# Substitutions in a nanobody against a DUF1488 family protein

The target was a DUF1488 family protein from Pseudomonadota.

Target sequence: MAPWPCDGGLCFTVYVDGVRVTAHATAATLQLHFDAPNPGDAALARAFYAHIERLQVEAVARYRLHPNAERKVHVTGLPMT

Starting nanobody, numbered sequentially like the target: QVQLQESGGGLVQAGGSLRLSCAASGSSFRIDKMGWYRQAPGKEREQVAGILSDGTINYADSVKGRFTISRDNDTVYLQMNSLKPEDTAVYYCAARVRLPSLGPVLLGYWGQGTQVTVSS

Predicted starting complex, target first:
């Protein structure tokens, strides 16, 4: 599924061991760590697609550390990987 | 940016009907797919119906024969007949769009949701 604007950033879907998880990357994270030049929808989406594998790996890794009933994960701050 | 505005939700008795509408607006976008999703309390959001730009339509098995999706330009409709209490949920309009700056890749947008409550 395509990423979508949410909560001052982008949300996207990842699957962790068959579980559907919603990942959230803030506009600040995408600008600071994933090369988005501004917080506009197109700029954030370009950053997402340019770094999609890294964003997915970070989301999966973070969810595995703290699984939760909401099936949500936040990709904020410095990448773990 | 693209905005989606839903309308038409409400309270209805079982066996009744409702018609949902969703208009997409904004600058410089082309719709690839529009559709309706729903989320009941404690459940995951599920697709109800979708319509592609080429006119291809799909429905969840649980609503086939009762719900009809249609589209007129950038507005999508969901006619919901023979409503059951199990249809109670927040219904979300969703669109998958192409923006000029994204080339062949796609971006999703969601409406705020409209409550549908079907009483027994």

All structures and binding effects here were predicted by computation, and none was measured.

## Ser101Ile

Ser101, in the binder's CDR3 loop, hydrogen-bonded through its backbone to the target's Arg46. With isoleucine there, the binder ended up with about the same predicted binding. Ile101 only grazed Arg46, so the bond seemed dispensable at this stage. The starting design remained the current lead.

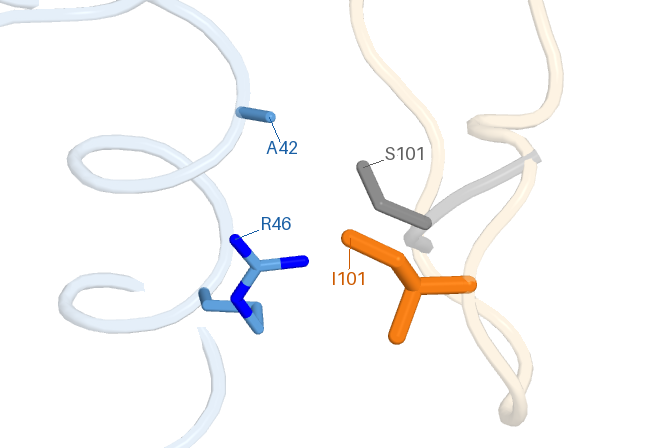
Ser101Ile near the target's Ala42 and Arg46, with the old side chain gray, the new one orange and target residues blue. Throughout, dashed lines are the polar contacts of just the one model drawn; a bond that most other predictions lack is treated as absent in the text.

## Ser101Phe

Ser101Phe put an aromatic ring at the same Arg46 contact. It yielded a binder predicted to be roughly equivalent to the current lead, and was not kept. Phe101 hardly reached Arg46, and the binder's Leu102 lost its packing on the target's Ala45. The added bulk apparently found nothing useful to grip.

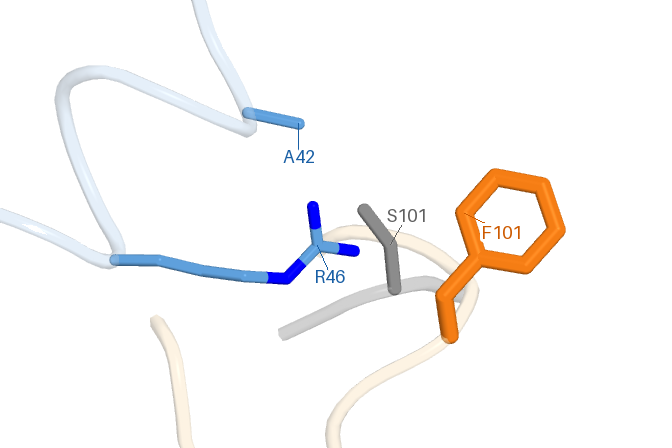
Ser101Phe near the target's Ala42 and Arg46.

## Leu107Gln

Leu107 in CDR3 packed against the target's Pro3, Pro5 and Asp41. On this prediction, glutamine there made binding much weaker. The variant could not be placed on the target with confidence. A polar amide was probably a poor partner for the nonpolar proline rings.

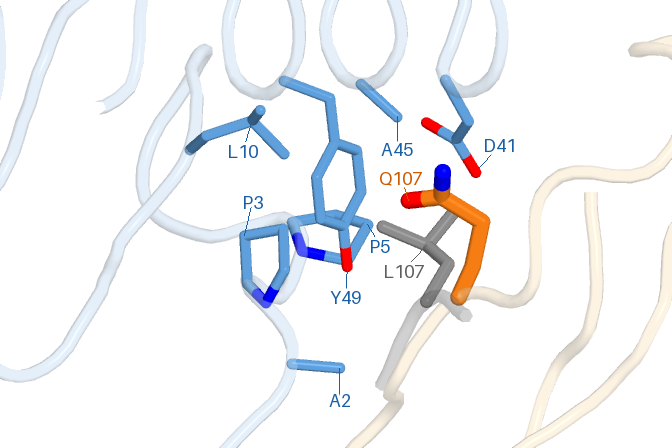
Leu107Gln, overlaid on the earlier pose, with target residues including Pro3, Pro5 and Asp41.

## Tyr109Leu

The binder's Tyr109, also in CDR3, rested on the target's Pro5 and hydrogen-bonded to Asp41. As for Tyr109Leu, the binder ended up with weaker predicted binding. No reliable pose emerged, but leucine lacks both the flat ring and the hydroxyl that presumably suited those two partners.

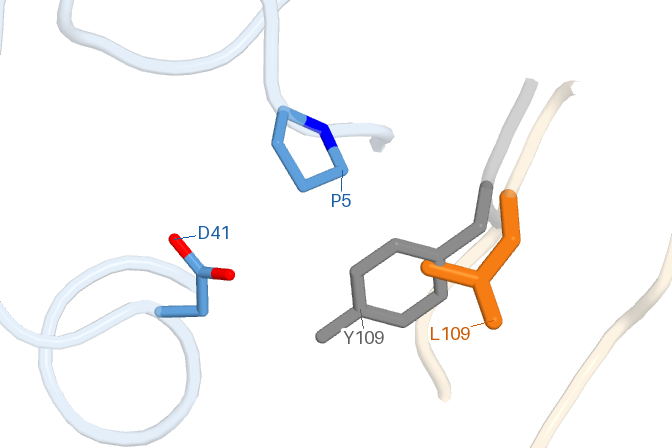
Tyr109Leu beside the target's Pro5 and Asp41.

## Leu107Ile

Leu107Ile rearranged the hydrocarbon side chain that lay against the target's Pro3, Pro5 and Asp41. Applied to this binder, it yielded tighter predicted binding, and the variant became the current lead. Ile107 kept Pro5 and Asp41 but traded Pro3 for Ala45. Branching closer to the backbone may have fitted the target's helix better while keeping the site nonpolar.

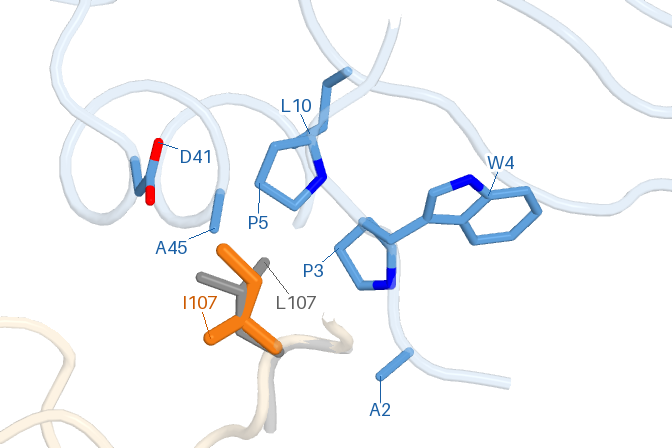
Leu107Ile among target residues including Pro3, Pro5, Asp41 and Ala45.

## Gly108Thr

Gly108 in CDR3 made a backbone-to-backbone hydrogen bond with the target's Pro3. Threonine in its place was predicted to weaken binding sharply. The binder's position became uncertain, perhaps because a branched side chain did not fit where the two backbones met.

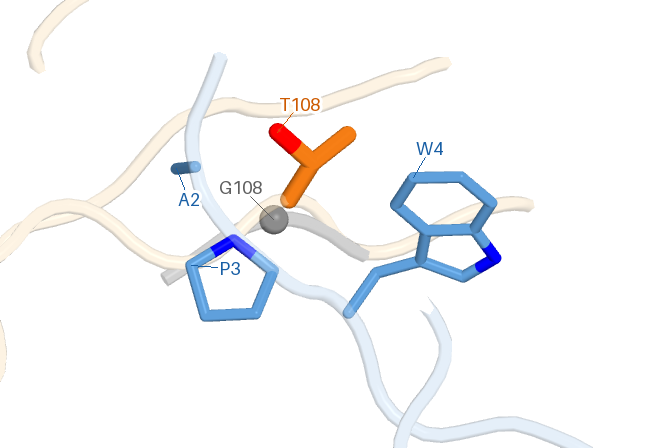
Gly108Thr, overlaid on the earlier pose, beside the target's Ala2, Pro3 and Trp4.

## Tyr109Phe

In the current lead, Tyr109 packed on the target's Pro5 and Asp41 and hydrogen-bonded to the latter. With Tyr109Phe, which removed only the hydroxyl, the binder ended up far worse in predicted binding. The ring stayed on Pro5 but lost Asp41, and the binder's Leu102 came off Ala45. This pointed to the hydroxyl as an anchor to the target's carboxylate.

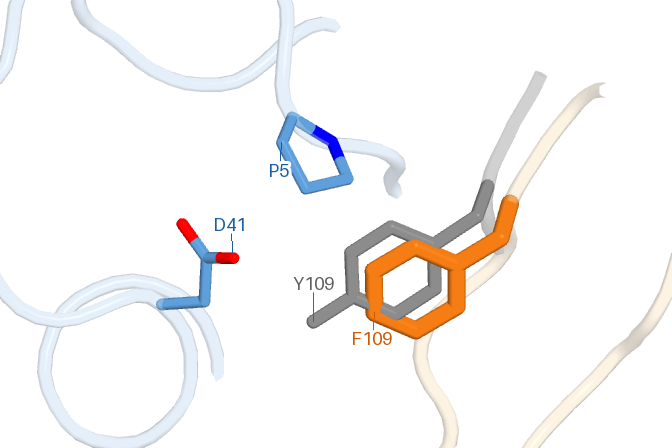
Tyr109Phe beside the target's Pro5 and Asp41.

## Gly108Trp

Gly108Trp placed the largest side chain at the backbone link to the target's Pro3. It yielded a much looser binder in the prediction. Trp108 kept that bond and gained packing on Ala2, but the pose shifted: the binder's Ser101 lost Arg46, and Leu102 lost Ala42 and Ala45. Making room for the ring seemed to pull CDR3 off the helix.

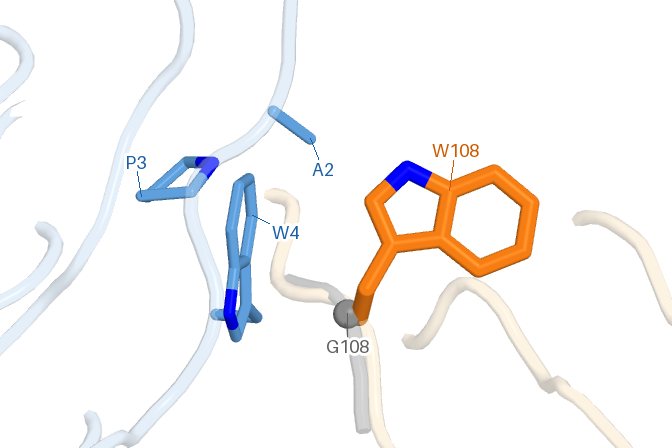
Gly108Trp beside the target's Ala2, Pro3 and Trp4.

## Tyr109Ala

Tyr109Ala cut the side chain touching the target's Pro5 and Asp41 down to a methyl group. On this prediction, it made binding far weaker. No dependable arrangement of the complex was found, consistent with the loss of both ring and hydroxyl.

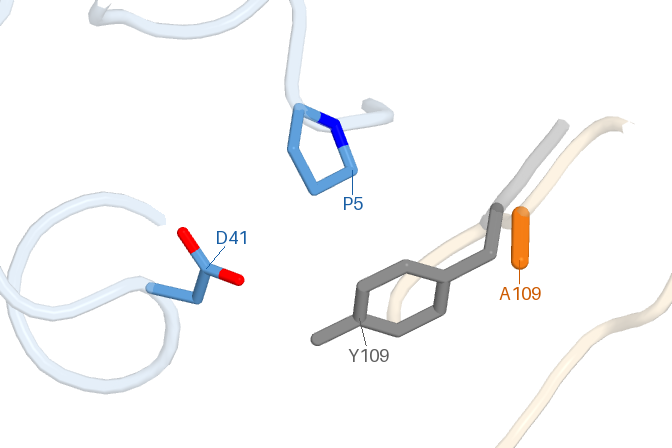
Tyr109Ala beside the target's Pro5 and Asp41.

## Leu99Glu

Leu99 in CDR3 packed on the target's Ala42. As for Leu99Glu, the binder ended up with much poorer predicted binding. The modelled pose was unreliable. A carboxylate would be a poor cover for alanine's methyl group and might also have been repelled by the target's neighboring Asp41.

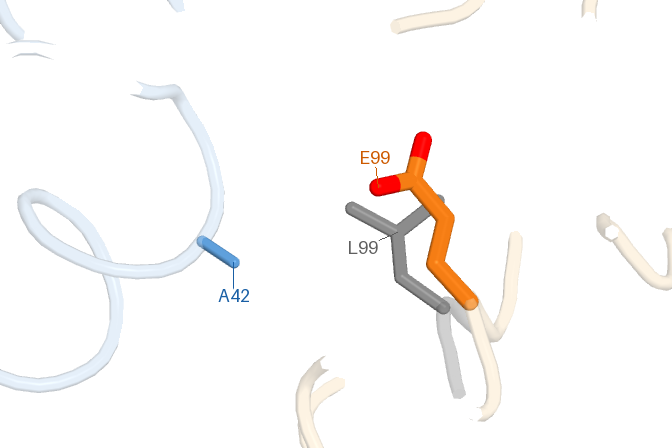
Leu99Glu, overlaid on the earlier pose, near the target's Ala42.

## Leu102Arg

The binder's Leu102 lay across Ala42, Ala45 and Arg46 on the target's helix. Arginine at this position yielded a far looser predicted binder. Arg102 held no lasting contact, and the binder's Ser101 lost its bond to Arg46. A positive charge probably suited neither the two alanines nor the like-charged Arg46.

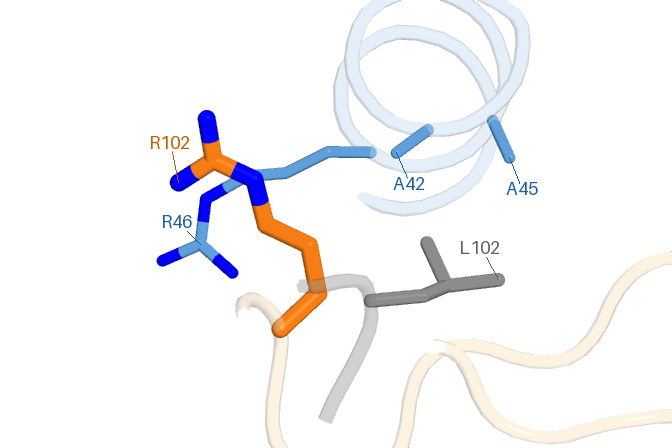
Leu102Arg near the target's Ala42, Ala45 and Arg46.

## Tyr109Trp

Tyr109Trp offered a larger ring at the contact with the target's Pro5 and Asp41. It was predicted to make binding much weaker, and the variant had no well-defined pose. Tryptophan can donate a hydrogen bond, but its size and geometry probably could not reproduce tyrosine's fit.

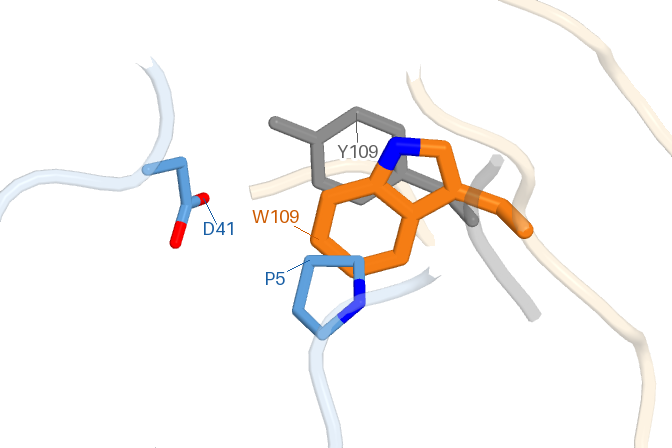
Tyr109Trp beside the target's Pro5 and Asp41.

## Leu102Asn

Leu102Asn brought a neutral, polar side chain to the contact with the target's Ala42, Ala45 and Arg46. The binder ended up binding worse in the prediction. Asn102 made no steady contact, and the backbone bond to Arg46 passed from the binder's Ser101 to Pro100. Since an uncharged replacement also lost ground, the patch seemed to need nonpolar cover.

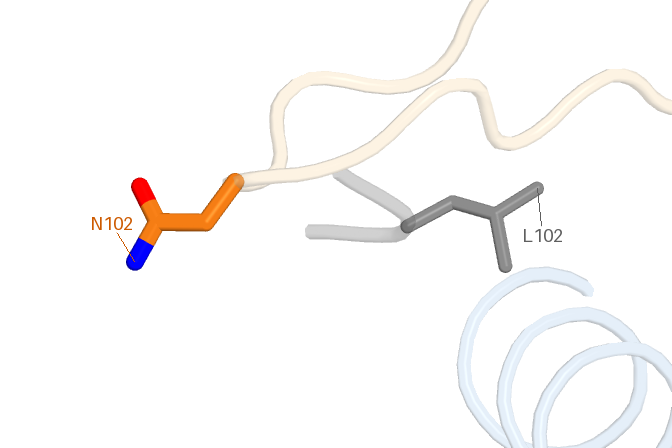
Leu102Asn, with the earlier binder overlaid on the new pose and no target residue near enough to draw.

## Val105Trp

Val105 in CDR3 packed against the target's Tyr49. Val105Trp, applied to this binder, yielded much tighter predicted binding, and the variant became the current lead. Trp105 touched both Tyr49 and Arg46. Its broad ring likely covered surface that valine could not reach, and aromatic faces generally pair well with tyrosine and arginine.

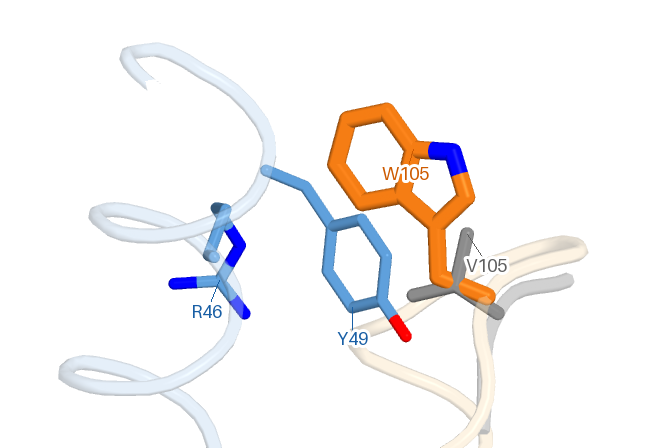
Val105Trp beside the target's Arg46 and Tyr49.

## Gly108Ala

Gly108Ala added a single methyl group at the backbone bond to the target's Pro3. On this prediction, it made binding stronger, and it joined Ile107 and Trp105 in the current lead. The bond persisted and no new contact appeared, so the contacts did not explain the gain. Alanine may have steadied the loop without the crowding suspected for threonine and tryptophan.

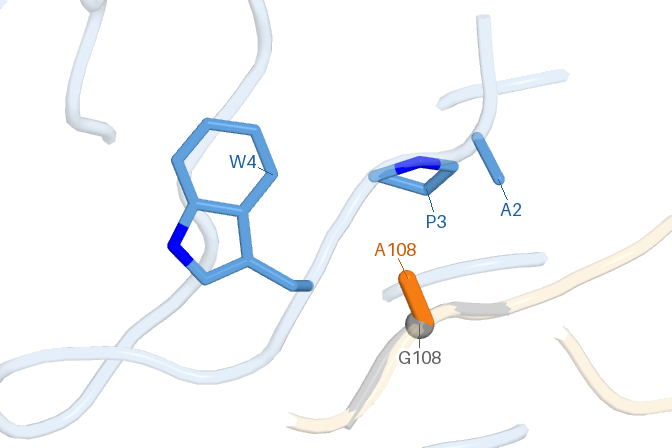
Gly108Ala beside the target's Ala2, Pro3 and Trp4.

## Leu106Ile

Leu106 in CDR3 hydrogen-bonded through its backbone to the target's Tyr49. As for Leu106Ile, the binder ended up with far weaker predicted binding. Ile106 kept the bond and packed on Ala2, but the binder's Arg96 lost Ala2, Ser101 lost Arg46 and Leu102 lost Ala45. The altered branching may have distorted the loop.

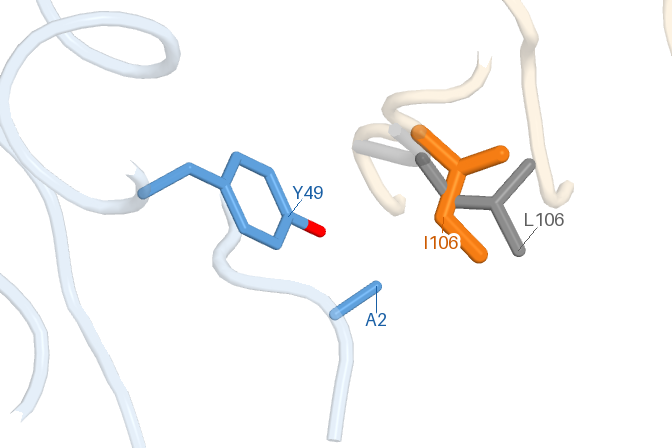
Leu106Ile near the target's Ala2 and Tyr49.

## Leu106Gly

Leu106Gly removed the side chain from the residue whose backbone bonded to the target's Tyr49. It yielded a binder expected to be much looser. That bond again survived, while the binder's Ser101 again lost Arg46. Both substitutions suggested that leucine's side chain supported the shape of CDR3.

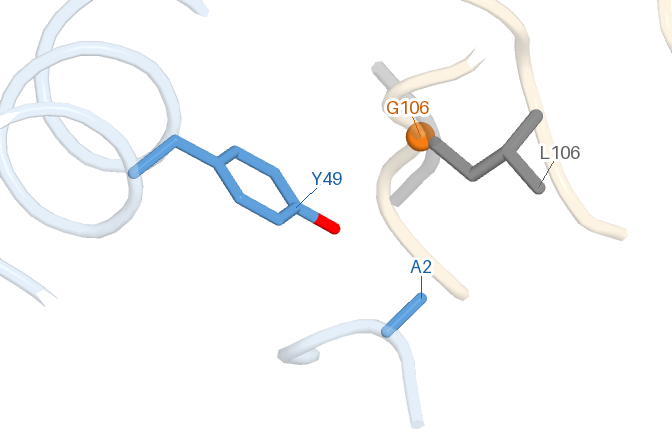
Leu106Gly near the target's Ala2 and Tyr49.

## Ser101Gly

Ser101 still made its backbone bond to the target's Arg46 in the current lead. On this prediction, Ser101Gly made little difference to binding, and it was not kept. Gly101 preserved the bond, and the binder's Leu99 gained packing on Asp41. Serine's side chain therefore seemed to contribute little.

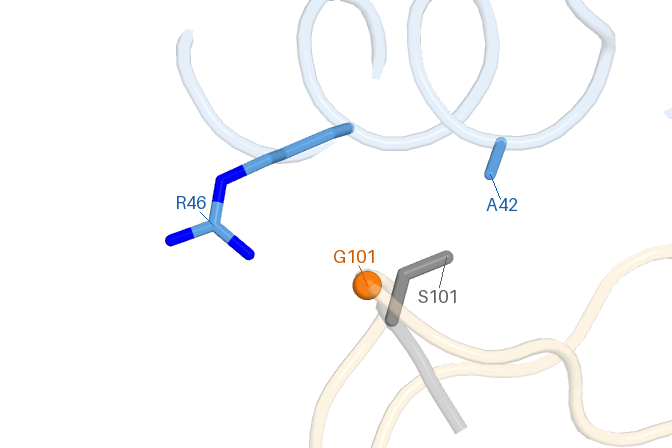
Ser101Gly near the target's Ala42 and Arg46.

## Ser101Ile with Trp105, Ile107 and Ala108

Isoleucine again replaced the serine bonded to the target's Arg46, now in a lead carrying three substitutions. This time the binder ended up with far worse predicted binding. Ile101 had no stable contact, and the binder's Arg96 and Leu102 lost Ala2 and Ala45, respectively. The revised loop had perhaps become less able to accommodate bulk that the starting design tolerated.

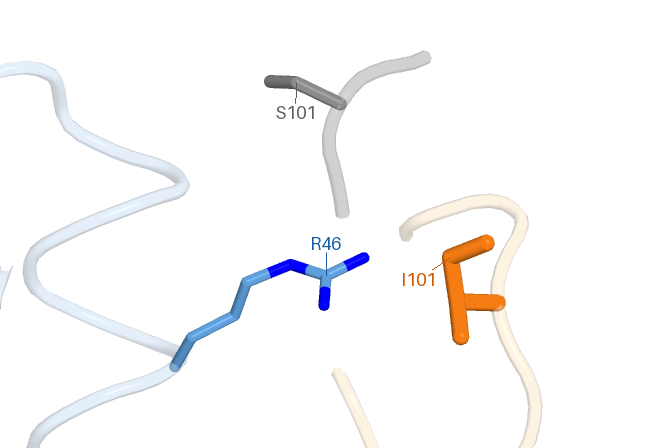
Ser101Ile near the target's Arg46, with the earlier binder overlaid on the new pose.

## The resulting design

The best design combined Val105Trp, Leu107Ile and Gly108Ala. It was predicted to bind far better than the start, with a confidently modelled interface.

Final sequence: QVQLQESGGGLVQAGGSLRLSCAASGSSFRIDKMGWYRQAPGKEREQVAGILSDGTINYADSVKGRFTISRDNDTVYLQMNSLKPEDTAVYYCAARVRLPSLGPWLIAYWGQGTQVTVSS

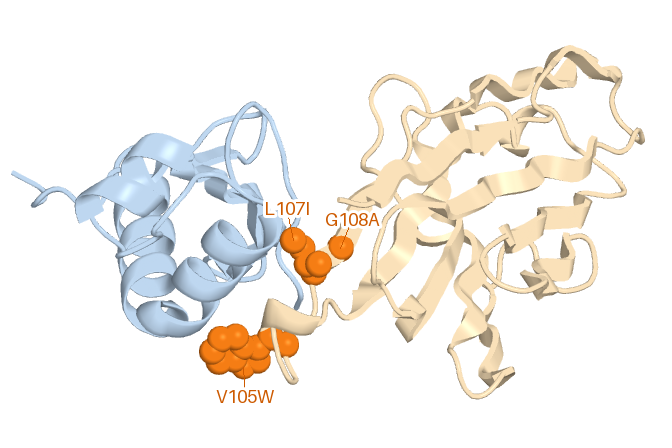
The final complex, with the target pale blue, the binder pale orange and the substituted side chains as orange spheres.

## What this target wants from a binder

The predictions favored a largely nonpolar CDR3 spanning the target's N-terminal loop and the helical surface from Asp41 to Tyr49. On the helix, they favored the binder's Leu99 on Ala42, Leu102 across Ala42, Ala45 and Arg46, and a large aromatic at 105. Trp105 packed on Tyr49 in the final model, although its Arg46 contact was no longer seen. Ile107 and Tyr109 each bridged Pro5 and Asp41, and no replacement tried matched tyrosine's ring and hydroxyl.

Positions that bonded through their backbone also had side-chain preferences: alanine at 108 against Pro3, leucine at 106 against Tyr49, and serine or glycine at 101 against Arg46.

Other modelled contacts went untested: the binder's Arg96 on Ala2 and, from the framework, Gln1 on Asp41, Trp110 on Trp4, and Glu44 in salt bridges with Arg20 and Arg71.

The predictions argued against polar or charged side chains at 99, 102 and 107, anything larger than alanine at 108, and bulk at 101 in the improved loop. Even conservative substitutions at 106 and 109 were disfavored, and a new local contact did not pay when CDR3 lost its hold on the helix.